Nanobody mutations against a PaaI family thioesterase

Target, a PaaI family thioesterase: MQWLDPVLVKATEGQLTFAYTIRPEMTNPIGTLHGGVTAAIIDDAIGATMFSLGEPHFYTTLNNVIDYFAPAWPGQEVLAITSLIKRGRQIVHAQCEIRERNENKLLARGISNLMRTDRKKEINT

Starting nanobody: QVQLVESGGGLVQAGGSLRLSCAASGFTLSDAHVAWYRQAPGKEREWVAAIGKGTGRTKYADSVKGRFTISRDNAKNTVYLQMNSLKPEDTAVYYCYVLSRRAYWGQGTQVTVSA

The starting binder sits on target residues Asp5 to Ala11, a loop and largely hydrophobic strand, and reaches nearby Phe18, Ala19 and Glu77 and a helix carrying Phe51 and Ser52. Numbering is sequential along each chain, with no antibody scheme. All structures and outcomes come from computed predictions, not measurements. Each variant mutates the template, meaning the best binder design so far.

1. Q: Binder His33 rests against target Pro6, Leu8 and Phe18, while binder Arg57 forms a salt bridge with target Asp5. Do H33F and R57W together make a weaker binder? A: Yes, far weaker in the prediction. No reliable pose emerges. Losing polar groups for bulky rings may be responsible, but neither mutation is isolated.

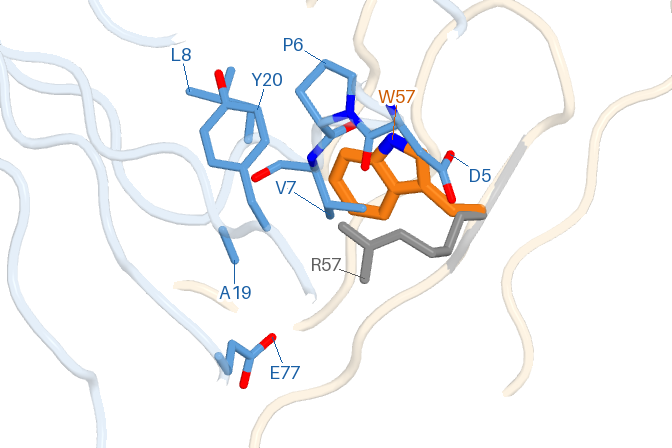
R57W is overlaid on the template's pose near target Asp5, Val7 and Ala19, with the old side chain gray, the new one orange and target residues blue. Here and below, any dashes link polar atoms that lie close in one sampled model; a bond that most other predictions lack is treated as absent in the text.

2. Q: Binder Tyr97 lies against target Leu8 and Ala11, and binder Ser100 grazes target Phe51. Should the variant with Y97I and S100L bind worse than the template? A: Yes, it is expected to bind far worse. Its placement is uncertain, though isoleucine may fail to cover the strand as the aromatic ring does.

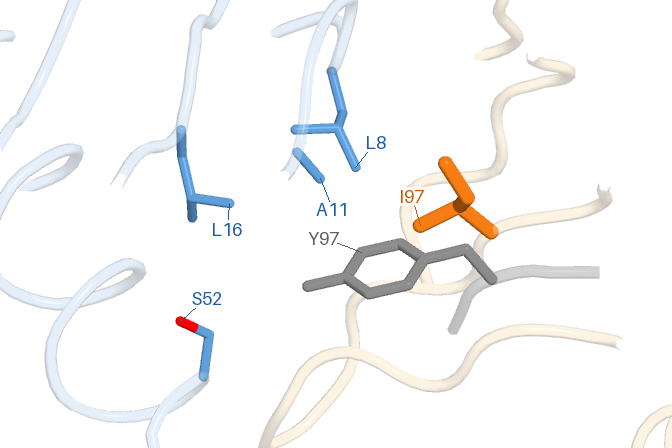
Y97I is shown with target Leu8, Ala11, Leu16 and Ser52.

3. Q: Binder Gly52 just reaches target Pro6, and binder Leu99 nestles among target Leu8, Phe51 and Ser52. What is the verdict on G52R with L99P: tighter, looser or the same? A: Much looser, as modelled. There is no dependable pose to inspect. Arginine might crowd the target loop, or proline might distort CDR3.

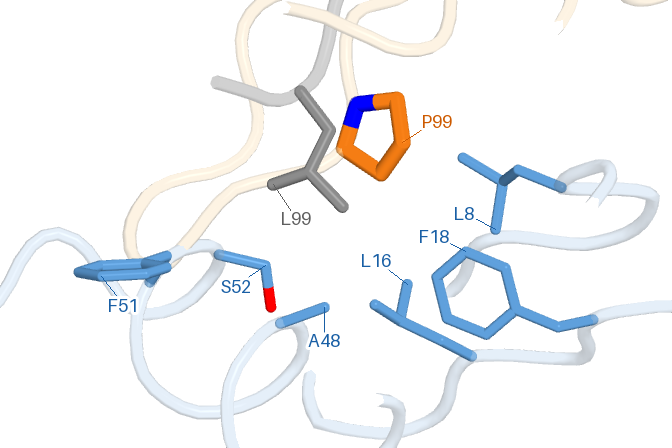
L99P is overlaid on the template's pose near target Leu8, Phe51 and Ser52.

4. Q: Imagine changing only binder Ser100, which grazes target Phe51, through S100D. How would affinity compare? A: Predicted affinity is roughly unchanged, and the starting design remains the template. Aspartate also only grazes Phe51, suggesting a peripheral position. New contacts from binder Val2 to target Asn124 and binder Leu99 to target Ala48 bring no clear benefit.

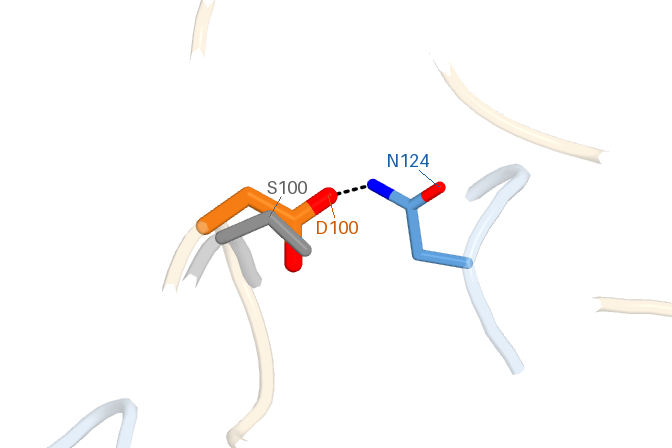
S100D is shown with target Asn124.

5. Q: Binder Gly26 brushes target Asn124, and binder Ala50 brushes target Val7 and Leu8. Does G26D with A50V impair binding? A: Yes, predicted binding is severely impaired. The complex cannot be placed reliably, and the light original contacts explain little. Either position may need a small residue.

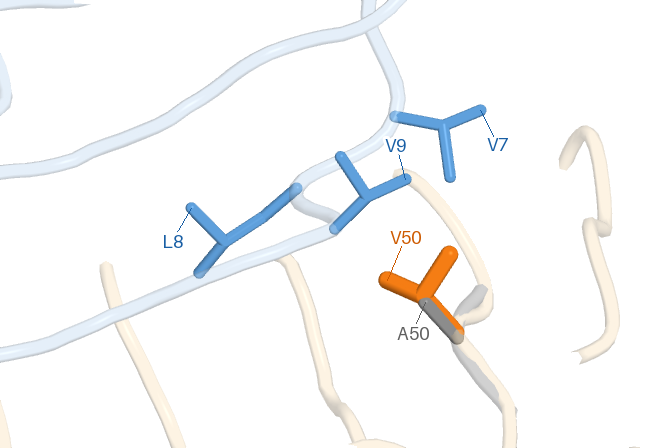
A50V is overlaid on the template's pose near target Val7, Leu8 and Val9.

6. Q: Besides its salt bridge, binder Arg57 touches target Val7 and hydrogen bonds to the target backbone at Asp5 and Ala19. Binder Ser100 grazes target Phe51. Does R57S with S100R compromise binding? A: It doesn't; it strengthens predicted binding, and this variant becomes the template. Ser57 hydrogen bonds to target Asp5, while Arg100 only skims target Phe51 and Thr125. Binder Trp47 and Lys53 gain hydrogen bonds to the target backbone at Leu8 and Pro6, respectively. A smaller residue 57 may let CDR2 settle closer, although either mutation could contribute.

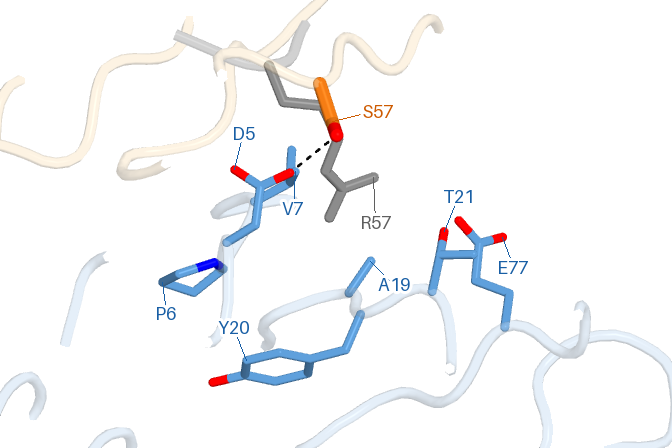
R57S is shown with target Asp5, Val7 and Ala19.

7. Q: Binder Thr55 hydrogen bonds to target Asp5, and binder Arg102 lightly meets target Phe51 and Ile123. Do T55H and R102W make a weaker binder? A: Not weaker; stronger, by prediction, and both enter the template. His55 has no steady contact here, and binder Lys53 loses its hold on target Pro6. Trp102, however, lies against target Gly54, Glu55, Pro56, Lys121 and Ile123 and hydrogen bonds to the backbone of target Glu122. Its broad ring bridges two loops, plausibly outweighing the losses, but its effect is not isolated.

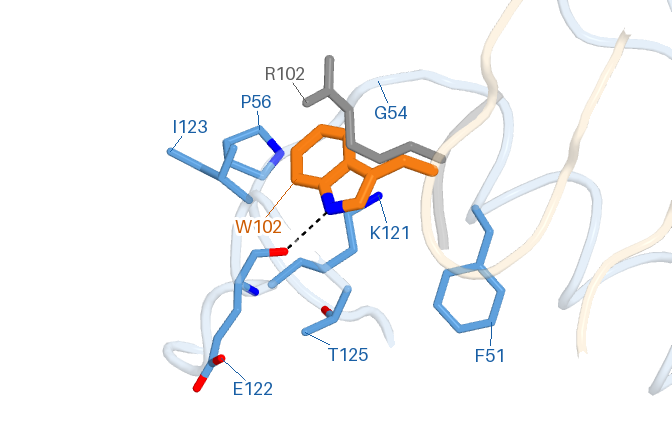
R102W is shown with target Gly54, Pro56, Lys121, Glu122 and Ile123.

8. Q: Binder His55 has no steady target partner. Should the H55S variant bind worse than the template? A: No, it is expected to bind about the same, and histidine stays. Serine hydrogen bonds to target Asp5, and binder Lys53 regains target Pro6, so these extra contacts seem insufficient to improve the design.

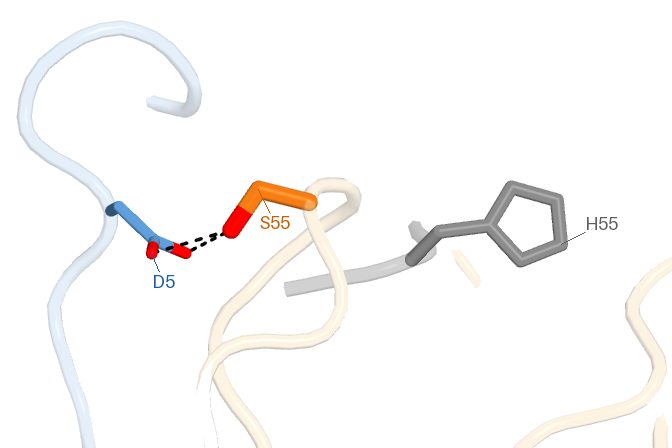
H55S is shown with target Asp5.

9. Q: Binder Ile51 makes only glancing contact with target Val7. Is binding with I51P tighter, looser or the same? A: Tighter, as computed, and this becomes the template. Pro51 only brushes target Pro6 and Val7. Binder Ser30 gains a backbone hydrogen bond to target Gln2, binder Lys53 regains target Pro6, and binder Ala103 leaves target Ser52. H55S produces the same gains without benefit, so contacts alone do not explain this result. Proline may favor a suitable CDR2 shape.

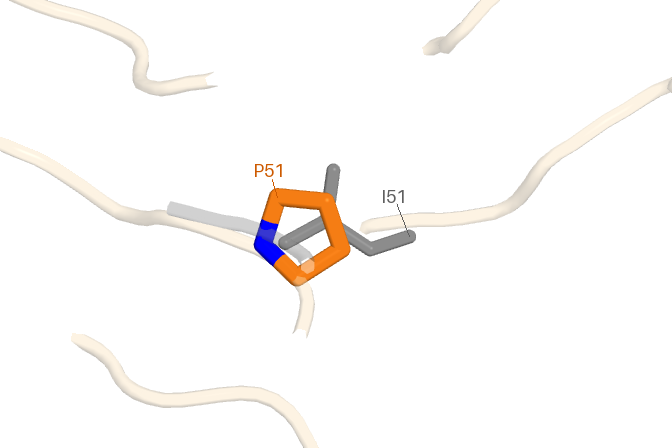
I51P is shown with no target residue close enough to draw.

10. Q: Binder Ser30 hydrogen bonds through its backbone to target Gln2. How would affinity compare with S30N alone? A: Modelled affinity is comparable, and the template stays. Asparagine keeps the bond, probably because it requires no particular side chain.

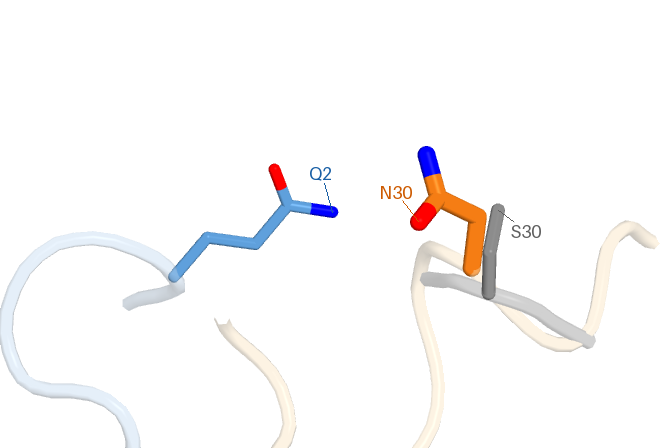
S30N is shown with target Gln2.

11. Q: Binder His33 sits against target Pro6, Leu8 and Phe18. Does H33L impair binding? A: Yes, predicted binding is greatly impaired. Leucine touches the same three residues, but CDR2 contacts shift: binder Lys53 loses target Gln2, and binder Gly56 loses its bond to target Asp5. Histidine's flat shape and polar nitrogens may provide a fit that hydrophobicity alone cannot, consistent with the paired H33F variant.

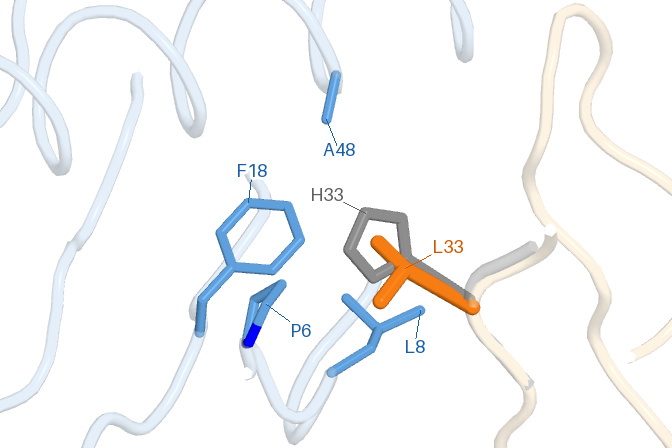
H33L is shown with target Pro6, Leu8, Phe18 and Ala48.

12. Q: Binder Lys53 leans on target Gln2 and Pro6, sharing a backbone hydrogen bond with the latter. Binder Arg100 skims target Phe51 and Thr125. Does K53F with R100I compromise binding? A: Yes, heavily, in the prediction. No trustworthy pose remains. Two flexible, charged side chains become hydrophobic, and which change matters is unresolved.

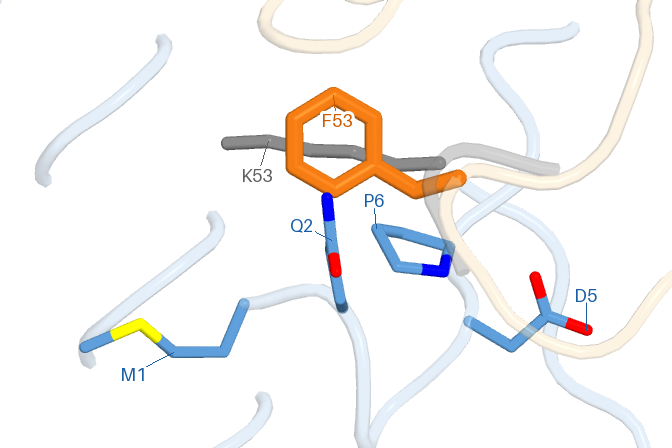
K53F is shown with target Met1, Gln2, Asp5 and Pro6.

13. Q: The backbone of binder Gly56 hydrogen bonds to target Asp5. Does G56D make a weaker binder? A: Not weaker, just equivalent as modelled, and glycine stays. The bond gives way to a negative charge near Asp5. Solvent exposure may soften the repulsion.

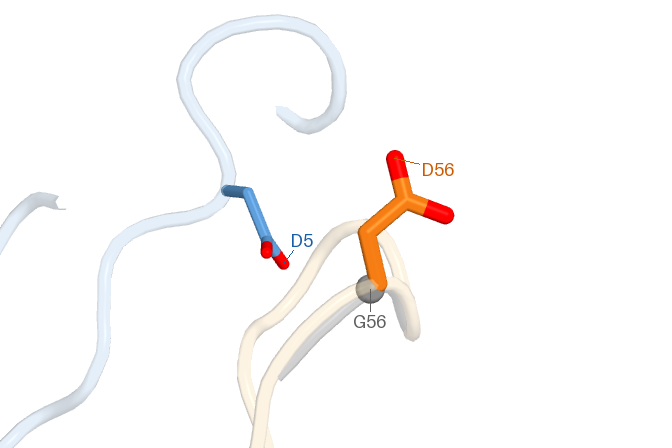
G56D is shown with target Asp5.

14. Q: Binder Ala35 just reaches target Leu8, and binder Trp102 spans the target loops around Pro56 and Lys121. Should the variant with A35L and W102L bind worse than the template? A: Yes, it is predicted to bind far worse. With no reliable pose, crowding at position 35 and loss of the broad ring at 102 are both plausible causes.

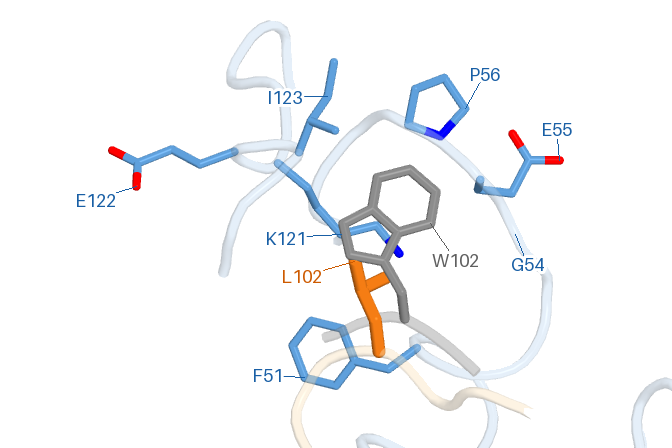
W102L is overlaid on the template's pose near target Gly54, Glu55, Pro56 and Lys121.

15. Q: Binder Gly54 makes a backbone hydrogen bond to target Asp5, and binder Tyr97 covers target Leu8 and Ala11. Is binding with G54N and Y97E tighter, looser or the same? A: Far looser, by prediction, with an uncertain pose. Glutamate would put a charge against nonpolar side chains, and replacing glycine might also strain the CDR2 turn.

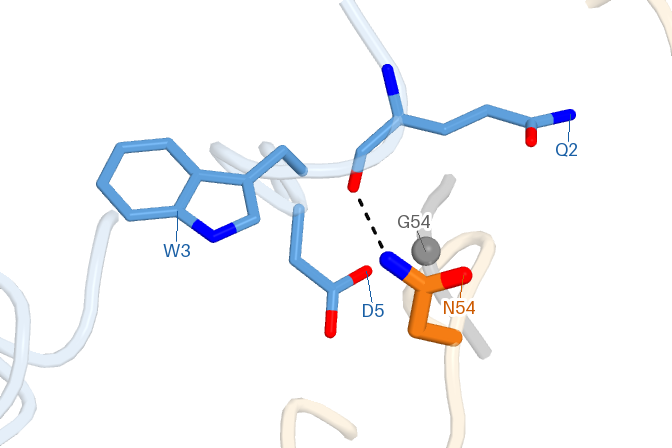
G54N is shown with target Gln2, Trp3 and Asp5.

16. Q: Binder Ser30 uses its backbone to reach target Gln2. How would affinity compare with S30Q alone? A: Computed affinity is roughly unchanged, and serine stays. The bond persists, again suggesting that the side chain matters little. Added contacts from binder Lys53 to target Asp5 and binder Trp102 to target Asn124 and Thr125 yield no clear advantage.

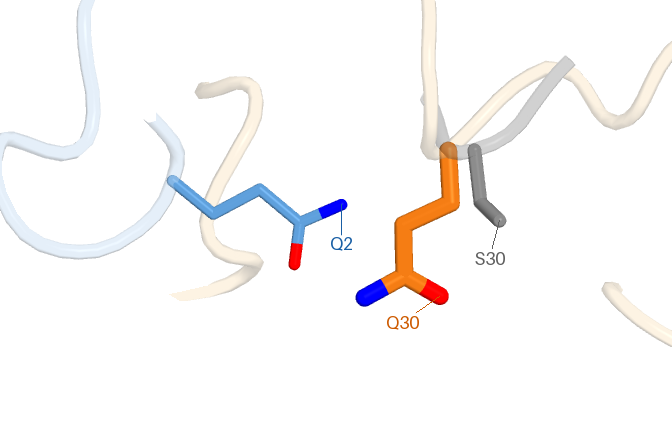
S30Q is shown with target Gln2.

The best design is variant 9, which carries I51P, T55H, R57S, S100R and R102W. It has a confidently modelled interface and is predicted to bind far better than the start.

Final sequence: QVQLVESGGGLVQAGGSLRLSCAASGFTLSDAHVAWYRQAPGKEREWVAAPGKGHGSTKYADSVKGRFTISRDNAKNTVYLQMNSLKPEDTAVYYCYVLRRWAYWGQGTQVTVSA

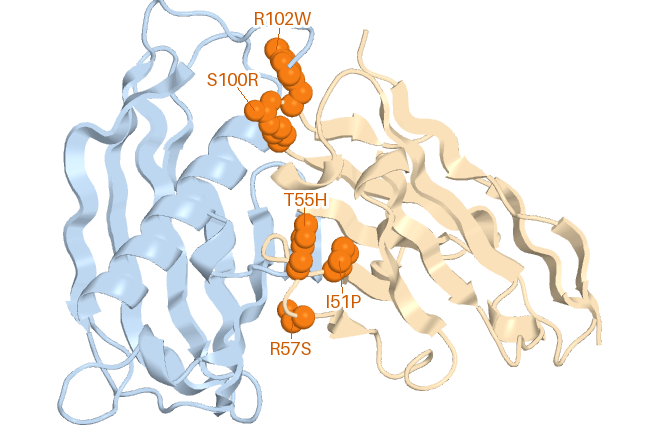
The whole final complex shows the target in pale blue and the binder in pale orange, with side chains that differ from the start as orange spheres.

For this target, the predictions favor a binder that covers the strand around target Leu8 with His33, Trp47 and aromatic Tyr97, and meets the helix at target Phe51 with nonpolar Leu99. They favor a compact CDR2, with Pro51 and a small polar Ser57, that offers backbone hydrogen bonds to target Asp5 and Pro6. Binder Lys59 supplies a positive charge for target Glu77, and binder Trp102 lays a broad ring between the loops at target Pro56 and Lys121. Ser57 and Trp102 are supported only by paired mutations.

Binder positions 30, 55 and 56 tolerate the polar replacements tried singly, as does position 100 in the starting design. The clearest thing to avoid is leucine in place of binder His33. Paired mutations also argue, less specifically, against enlarging binder Ala35, Ala50 or Gly52, or giving up Lys53, Tyr97, Leu99 or Trp102.